Scientist: The target is a DUF211 domain-containing protein from a Candidatus Woesearchaeota archaeon, possibly just one domain of it. Where does our 65-residue minibinder sit?

Target sequence: MPKKEKCQKVRLLVLDVLKPHKPNIVEFSQALCKSNGVKNADVMVYHVDEKTESVKVVCEGEDLHFNLIISTIEDYGAVVHSVDRVMIGEKPEALKLHEYEKKEFYR

Starting binder: NRLLEESVEEARQIARSGEELSQLIIIQLNKKLADKLRAAGYSRSEIFEILVEANRRMKAIAAAQ

This is the structural model for those sequences.
């Protein structure tokens, strides 16, 4: 018998994160992809200042663990200050990521 | 910092009301605090340091529930 397939599984999270410069974006993103439930991680830096980077973190998977993902981000010295998108269900439809990108990257 | 103390006090009030101080609520408080700090003229680096401390305190409040 399938679980409550359409309403229980988190398939996509889009988070707004402030992180220190270290670990760098490659190391940070690889570490996120090792988190329980994360199959793909897509991280985009949209602002850099002297000591911090603002990043959009996209995590995709079959059963994302929200609290674990947040804790992992915090373990790397970062802080989450917005949850911009959540997708729940059996499988995400093909979605363009342009909508959340527009909030931070207009001229 | 006054804005930091106000945000942490909001978290305490939520916890005292019997409402769960969930991870999502903490993130919402962090957003509100970040917005207030930006309006008050803090740099992003300063905001980062304050948010880390605020998050730490709010997590402790939630754990005490």
């Amino acid at each position: 018998m399938p679980k409550k397939e359409k309403c229980q599984k988190v398939r996509l999270l889009v988070l707004d994160v402030l992180k220190p410069h270290k670990p760098n974006i490659v190391e940070f993103s690889q570490a996120l992809c090792k988190s329980n439930g994360v199959k793909n991680a897509d991280v985009m830096v949209y602002h850099v200042d002297e000591k911090t980077e603002s990043v959009k973190v996209v995590c995709e998977g079959e059963d994302l663990h929200f609290n674990l993902i947040i804790s992992t981000i915090e373990d790397y010295g970062a802080v989450v200050h917005s949850v911009d998108r959540v997708m729940i269900g059996e499988k995400p439809e093909a979605l363009k990521l342009h909508e959340y990108e527009k909030k931070e990257f207009y001229r | 910092n006054r804005l930091l103390e106000e945000s942490v006090e909001e978290a305490r009030q939520i916890a005292r009301s019997g409402e769960e101080l969930s991870q999502l609520i903490i993130i919402q408080l962090n957003k509100k605090l970040a917005d207030k700090l930006r309006a008050a003229g803090y740099s992003r680096s300063e905001i980062f340091e304050i948010l880390v401390e605020a998050n730490r305190r709010m997590k402790a409040i939630a754990a005490a529930q």

Colleague: Its second and third helices lie against a target helix, several strands and their adjoining loops. All structures and outcomes here are computed predictions, with no measured affinities behind them. Each round makes one swap in the incumbent, the best binder so far.

Scientist: Should I expect N30Y to leave binding to the target intact, or change it?

Colleague: Change it, for the worse, the prediction says. N30, on binder helix 2, rests against target H81. Tyrosine keeps that contact and reaches target V79, but binder N55 loses its hydrogen bond to target E74. Accommodating the ring may shift the neighbouring helix.

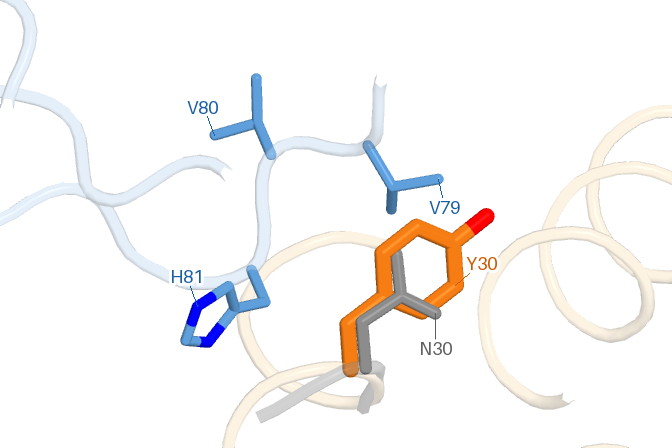
N30Y is shown with the old side chain in gray, the new one in orange, and target V79, V80 and H81 in blue. These views use one predicted model apiece and draw its polar contacts as dashes; some don't hold up in repeat predictions, and the text doesn't count them.

Scientist: Would I27M disrupt binding?

Colleague: Yes, predicted binding is badly disrupted. I27, on helix 2, nestles among target I70, V80, H81, S82 and V83. Methionine loses H81 and S82 from that set. Both side chains are hydrophobic, so isoleucine's compact, branched shape probably matters.

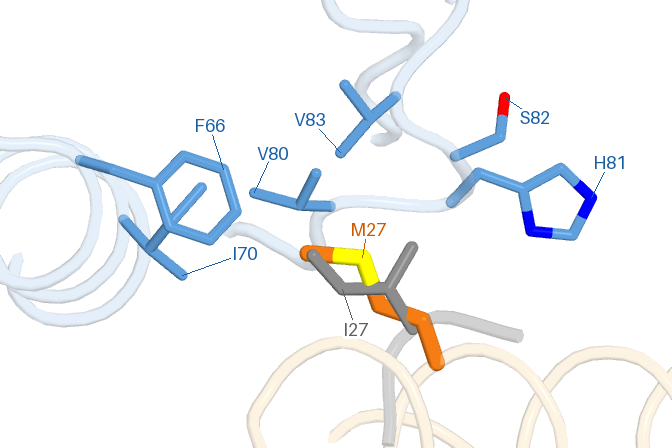
I27M is shown with target F66, I70 and V80 through V83.

Scientist: Does N55S leave binding intact?

Colleague: No, it is predicted to impair binding. N55, on helix 3, hydrogen-bonds to target E74 and touches target V79. Serine only grazes the glutamate and seems too short for either job. Across the site, binder Q23 trades target F66 for a hydrogen bond to the target's N67 backbone, and binder I27 loses target V83.

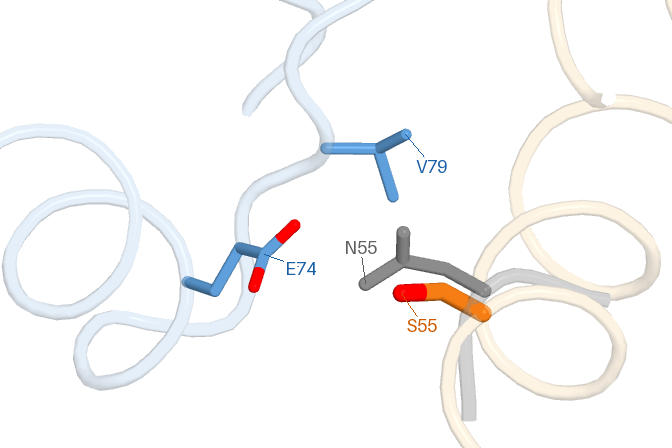
N55S appears beside target E74 and V79.

Scientist: Should I expect S45K to change binding?

Colleague: Expect it to stay about the same. S45, on helix 3, skims the target loop region from D49 to T52. Lysine settles against target K51, but its positive charge finds no salt bridge with the loop's acidic residues. The starting design remains the incumbent.

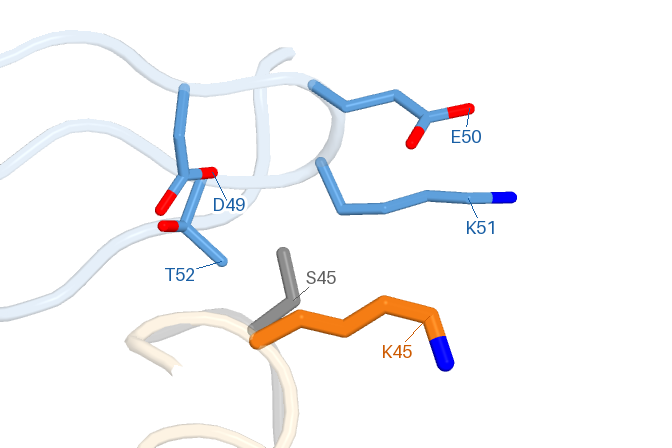
S45K is shown with target D49, E50, K51 and T52.

Scientist: Would L24R disrupt binding to the target?

Colleague: Yes, modelled binding is weaker. L24, on helix 2, leans on target V83, whereas arginine leaves it and scarcely reaches target F66. A charged side chain is probably a poor partner for these nonpolar residues.

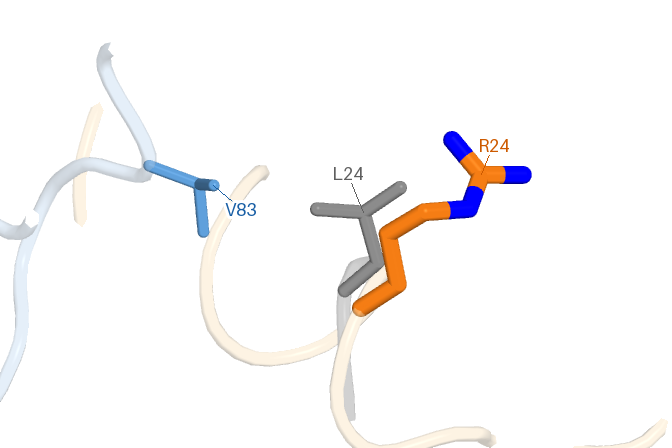
L24R appears with target V83.

Scientist: Does V52P leave binding intact?

Colleague: No, it impairs predicted binding. Valine and proline both touch target V79, so the contacts don't explain it. Proline lacks the backbone NH that a helix uses for hydrogen bonding, and it may strain binder helix 3.

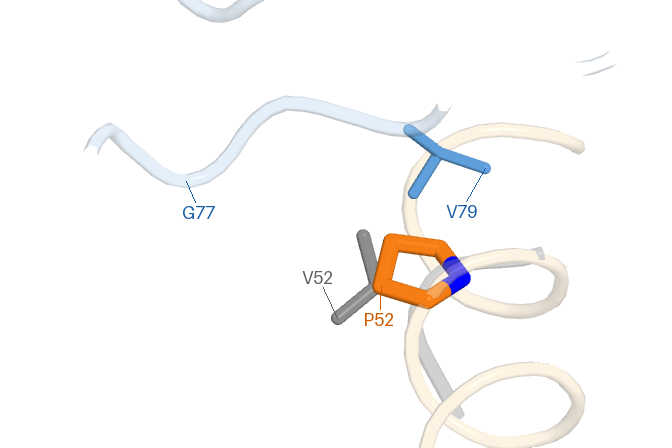
V52P is shown near target G77 and V79.

Scientist: Should I expect F48Y to leave binding intact, or change it?

Colleague: Change it, for the better, by the prediction. F48, on helix 3, lies against target L18, K19, P20, T52 and V79. Tyrosine gives up K19 and V79 there but reaches target G77 and hydrogen-bonds to its backbone. The added hydroxyl likely gives the packed ring a polar anchor. This design becomes the incumbent.

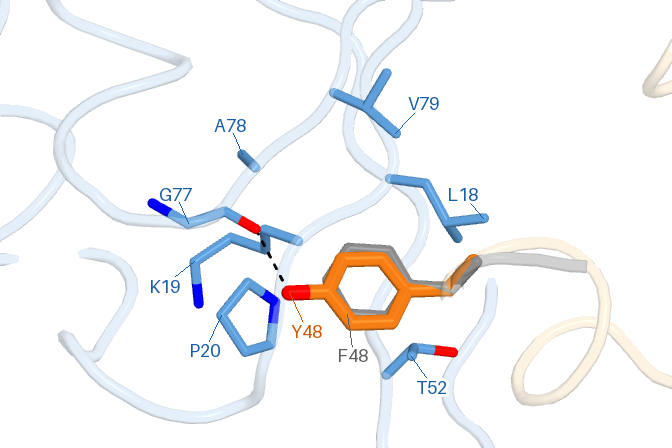
F48Y is shown among target residues including L18, P20, T52 and G77.

Scientist: Would adding S45D disrupt binding?

Colleague: No, it enhances predicted binding. In this incumbent, binder S45 hydrogen-bonds to target D49 and the target's K51 backbone. Aspartate bonds to the backbone of target E50, K51 and T52 and to that threonine's side chain, while resting against the lysine. Binder R44 also gains a salt bridge with target D49. A carboxylate is well suited to accepting bonds from backbone NH groups, which may outweigh repulsion from nearby target D49 and E50. The incumbent now carries F48Y and S45D.

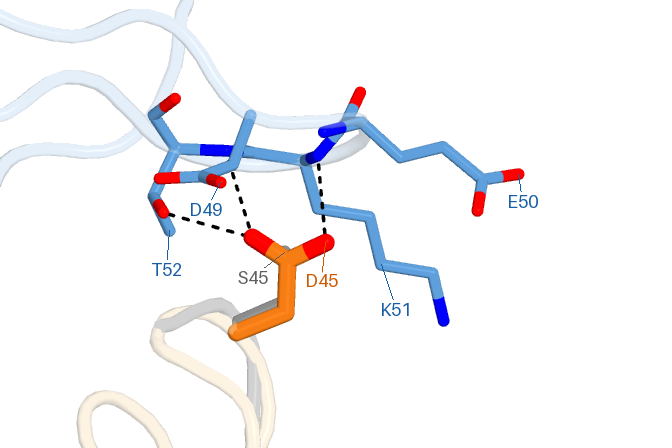
S45D appears with target D49, E50, K51 and T52.

Scientist: On that background, does I27M leave binding intact?

Colleague: No, computed binding again falls sharply. Methionine keeps target V80 and V83 and finds F66, but loses target I70, H81 and S82. Binder N30 and L51 also part from target H81, and N30 loses the hydrogen bond it now makes to the target's V80 backbone. The poorer fit seems to spread to neighbours.

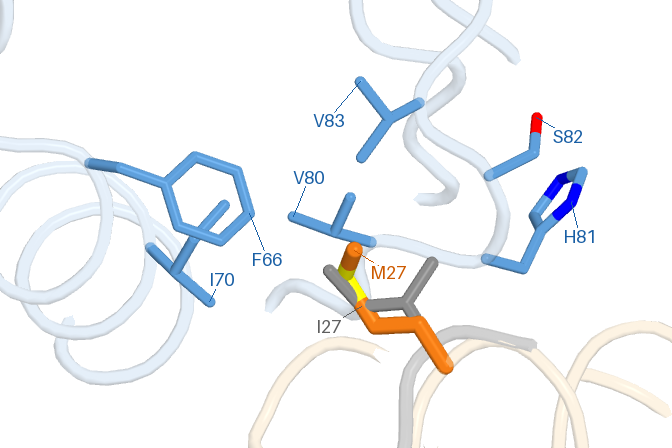
I27M is shown beside target F66, I70 and V80 through V83.

Scientist: Should I expect R44Y to preserve binding, or change it?

Colleague: Preserve it, going by the prediction. R44, on helix 3, lies along target H47 and D49, hydrogen-bonding to the first and forming a salt bridge with the second. Tyrosine instead touches target L18 and H47, with a backbone hydrogen bond to target D49, which binder D45 now engages too. The gains may offset the losses, and the incumbent keeps arginine.

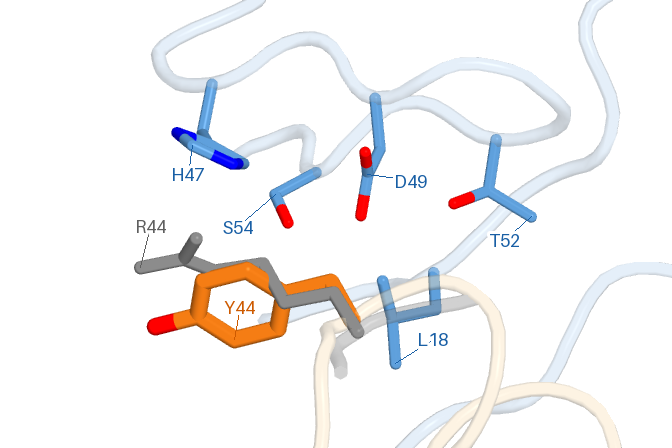
R44Y is shown with target L18, H47, D49, T52 and S54.

Scientist: Would Y48L disrupt binding?

Colleague: Yes, binding is expected to weaken. Leucine meets target L18, K19, P20 and T52 but cannot make the hydrogen bond to target G77. Binder D45 also loses its bond to the target's E50 backbone, and binder L51 and N55 lose some packing. Hydrophobic contact alone apparently cannot replace tyrosine.

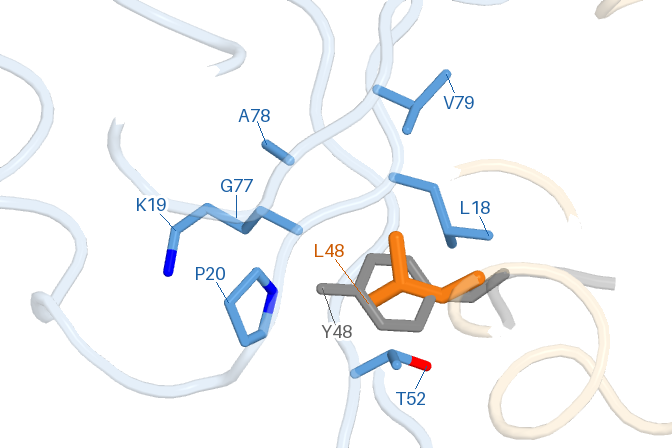
Y48L appears among target residues including L18, K19, P20, T52 and G77.

Scientist: Does I27Y leave binding intact?

Colleague: No, it severely impairs predicted binding. Tyrosine retains target I70, V80 and V83 and even hydrogen-bonds to target E74. But like methionine in both earlier rounds, it loses target H81 and S82, and binder N30's bond to the target's V80 backbone goes too. A new hydrogen bond seems unable to make up for a poorer fit along this strand.

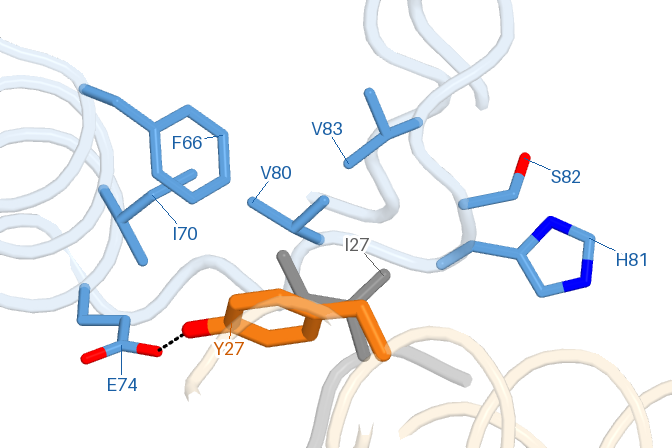
I27Y is shown with target F66, I70, E74 and V80 through V83.

Scientist: Should I expect L24W to leave binding intact, or change it?

Colleague: Leave it intact, as modelled. Tryptophan touches target V83 just as leucine does, although binder N30 loses its bond to the target's V80 backbone. Set beside the arginine round, this suggests that nonpolar character matters more than size here. Leucine stays.

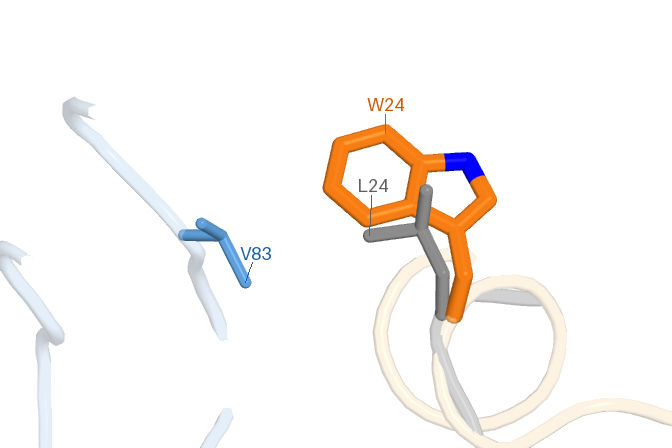
L24W appears beside target V83.

Scientist: Would K31R disrupt binding?

Colleague: No, predicted binding looks undisturbed. At this helix 2 position, lysine and arginine both only brush target H81 and S82. Exchanging positive side chains at the rim probably changes little for the target, and the swap is not kept.

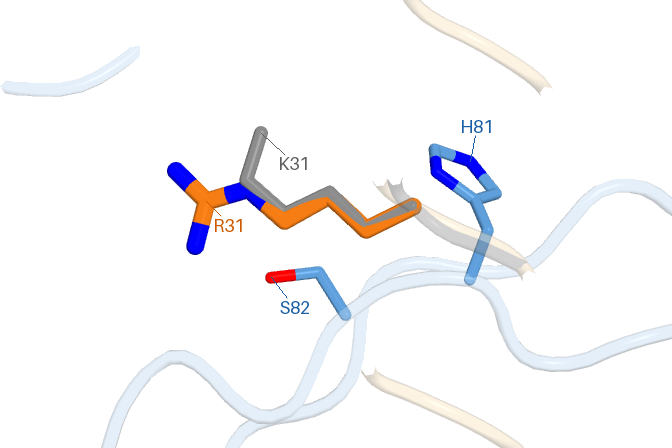
K31R is shown near target H81 and S82.

Scientist: Does Q23W leave binding intact?

Colleague: Yes, essentially untouched in the prediction. Q23, on helix 2, rests on target F66 and I70. Tryptophan covers target N67, I70 and E74 and hydrogen-bonds to target S71. Meanwhile binder L24 moves from target V83 to F66, and binder L51 and N55 lose contact with target H81 and V79, respectively. These changes may cancel out.

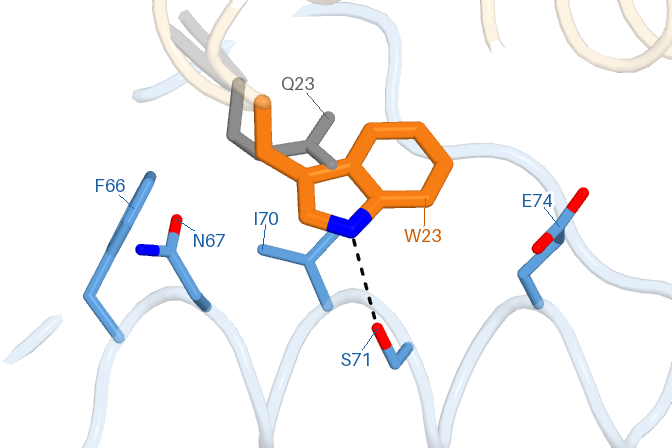
Q23W is shown with target F66, N67, I70, S71 and E74.

Scientist: Should I expect Q23M to change binding?

Colleague: Expect much the same binding as the incumbent's. Methionine keeps target I70 and exchanges target F66 for N67. Binder L24 picks up target F66, and binder K59 adds packing to its salt bridge with target E74, without a clear benefit.

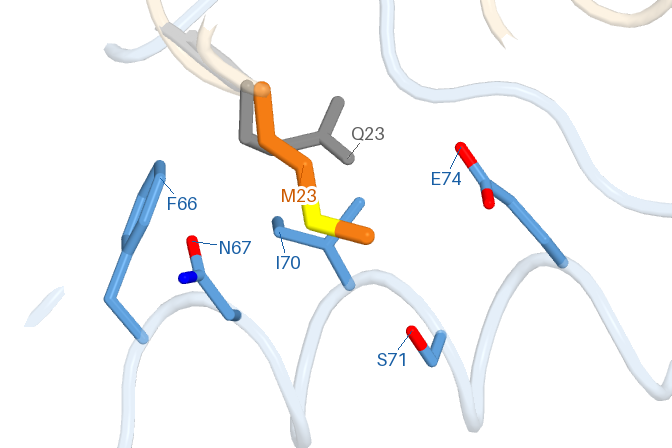
Q23M appears alongside target F66, N67, I70, S71 and E74.

Scientist: Would Q23Y disrupt binding?

Colleague: No, computed binding looks undisturbed. Tyrosine meets target N67 and I70 and hydrogen-bonds to target S71. Binder L24 gains target F66, while binder N30 loses its bond to target V80 and binder V52 leaves target V79. Every residue tried here reaches target I70, which may be enough. The incumbent keeps glutamine.

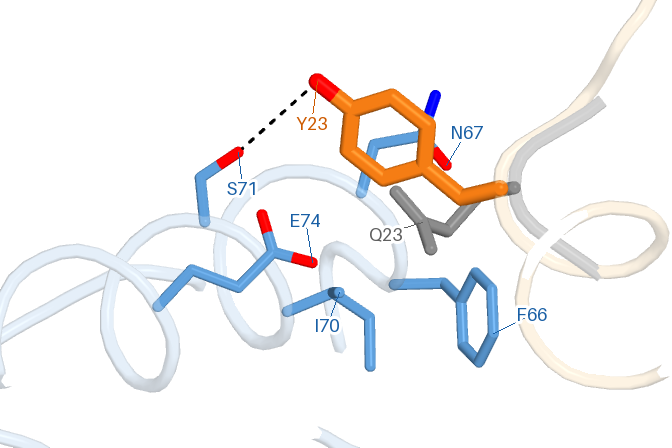
Q23Y is shown beside target F66, N67, I70, S71 and E74.

Scientist: Does D45M leave binding intact?

Colleague: No, it greatly impairs predicted binding. Methionine lies against target K51 and T52, but all of aspartate's hydrogen bonds there disappear. Removing the nearby like charge doesn't compensate, which supports the idea that those bonds are what aspartate contributes.

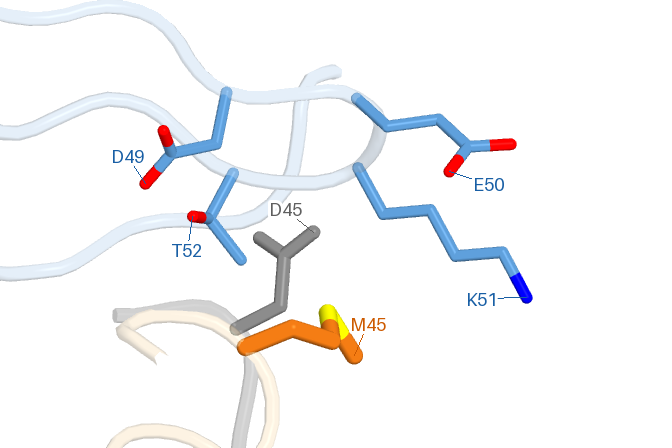
D45M is shown with target D49, E50, K51 and T52.

Scientist: Which design comes out best overall?

Colleague: The one carrying F48Y and S45D. It is predicted to bind far better than the start, and its interface is modelled with confidence.

Final binder: NRLLEESVEEARQIARSGEELSQLIIIQLNKKLADKLRAAGYSRDEIYEILVEANRRMKAIAAAQ

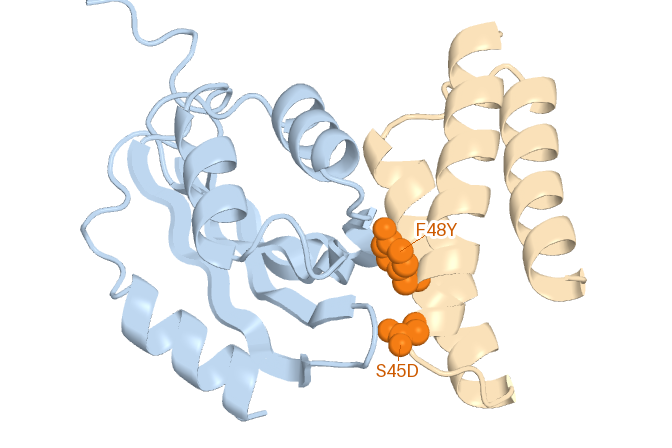
The whole complex shows the target in pale blue and the binder in pale orange, with the side chains from S45D and F48Y as orange spheres.

Scientist: So what does this target want from a binder?

Colleague: On binder helix 2, the predictions favor isoleucine at 27, fitted between target I70 and the strand from V80 to V83. Around it they favor a nonpolar residue at 24 and the modest size of asparagine at 30.

On helix 3, they favor aspartate at 45 to hydrogen-bond with the target's backbone from E50 to T52, and tyrosine at 48 to cover target L18 and P20 while bonding to the target's G77 backbone. Asparagine at binder 55 has the reach to bond with target E74. Binder L51 and K59 also make contacts, though no swap tests them. Binder positions 23, 31 and 44 tolerate the alternatives tried, without clear gain.

The swaps to avoid in the binder, by these predictions, are above all methionine or tyrosine at 27 and methionine at 45, followed by arginine at 24, tyrosine at 30, leucine at 48, proline at 52 and serine at 55. The favored binder keeps its close hydrophobic fit and adds hydrogen bonds to the backbone of the target's loops.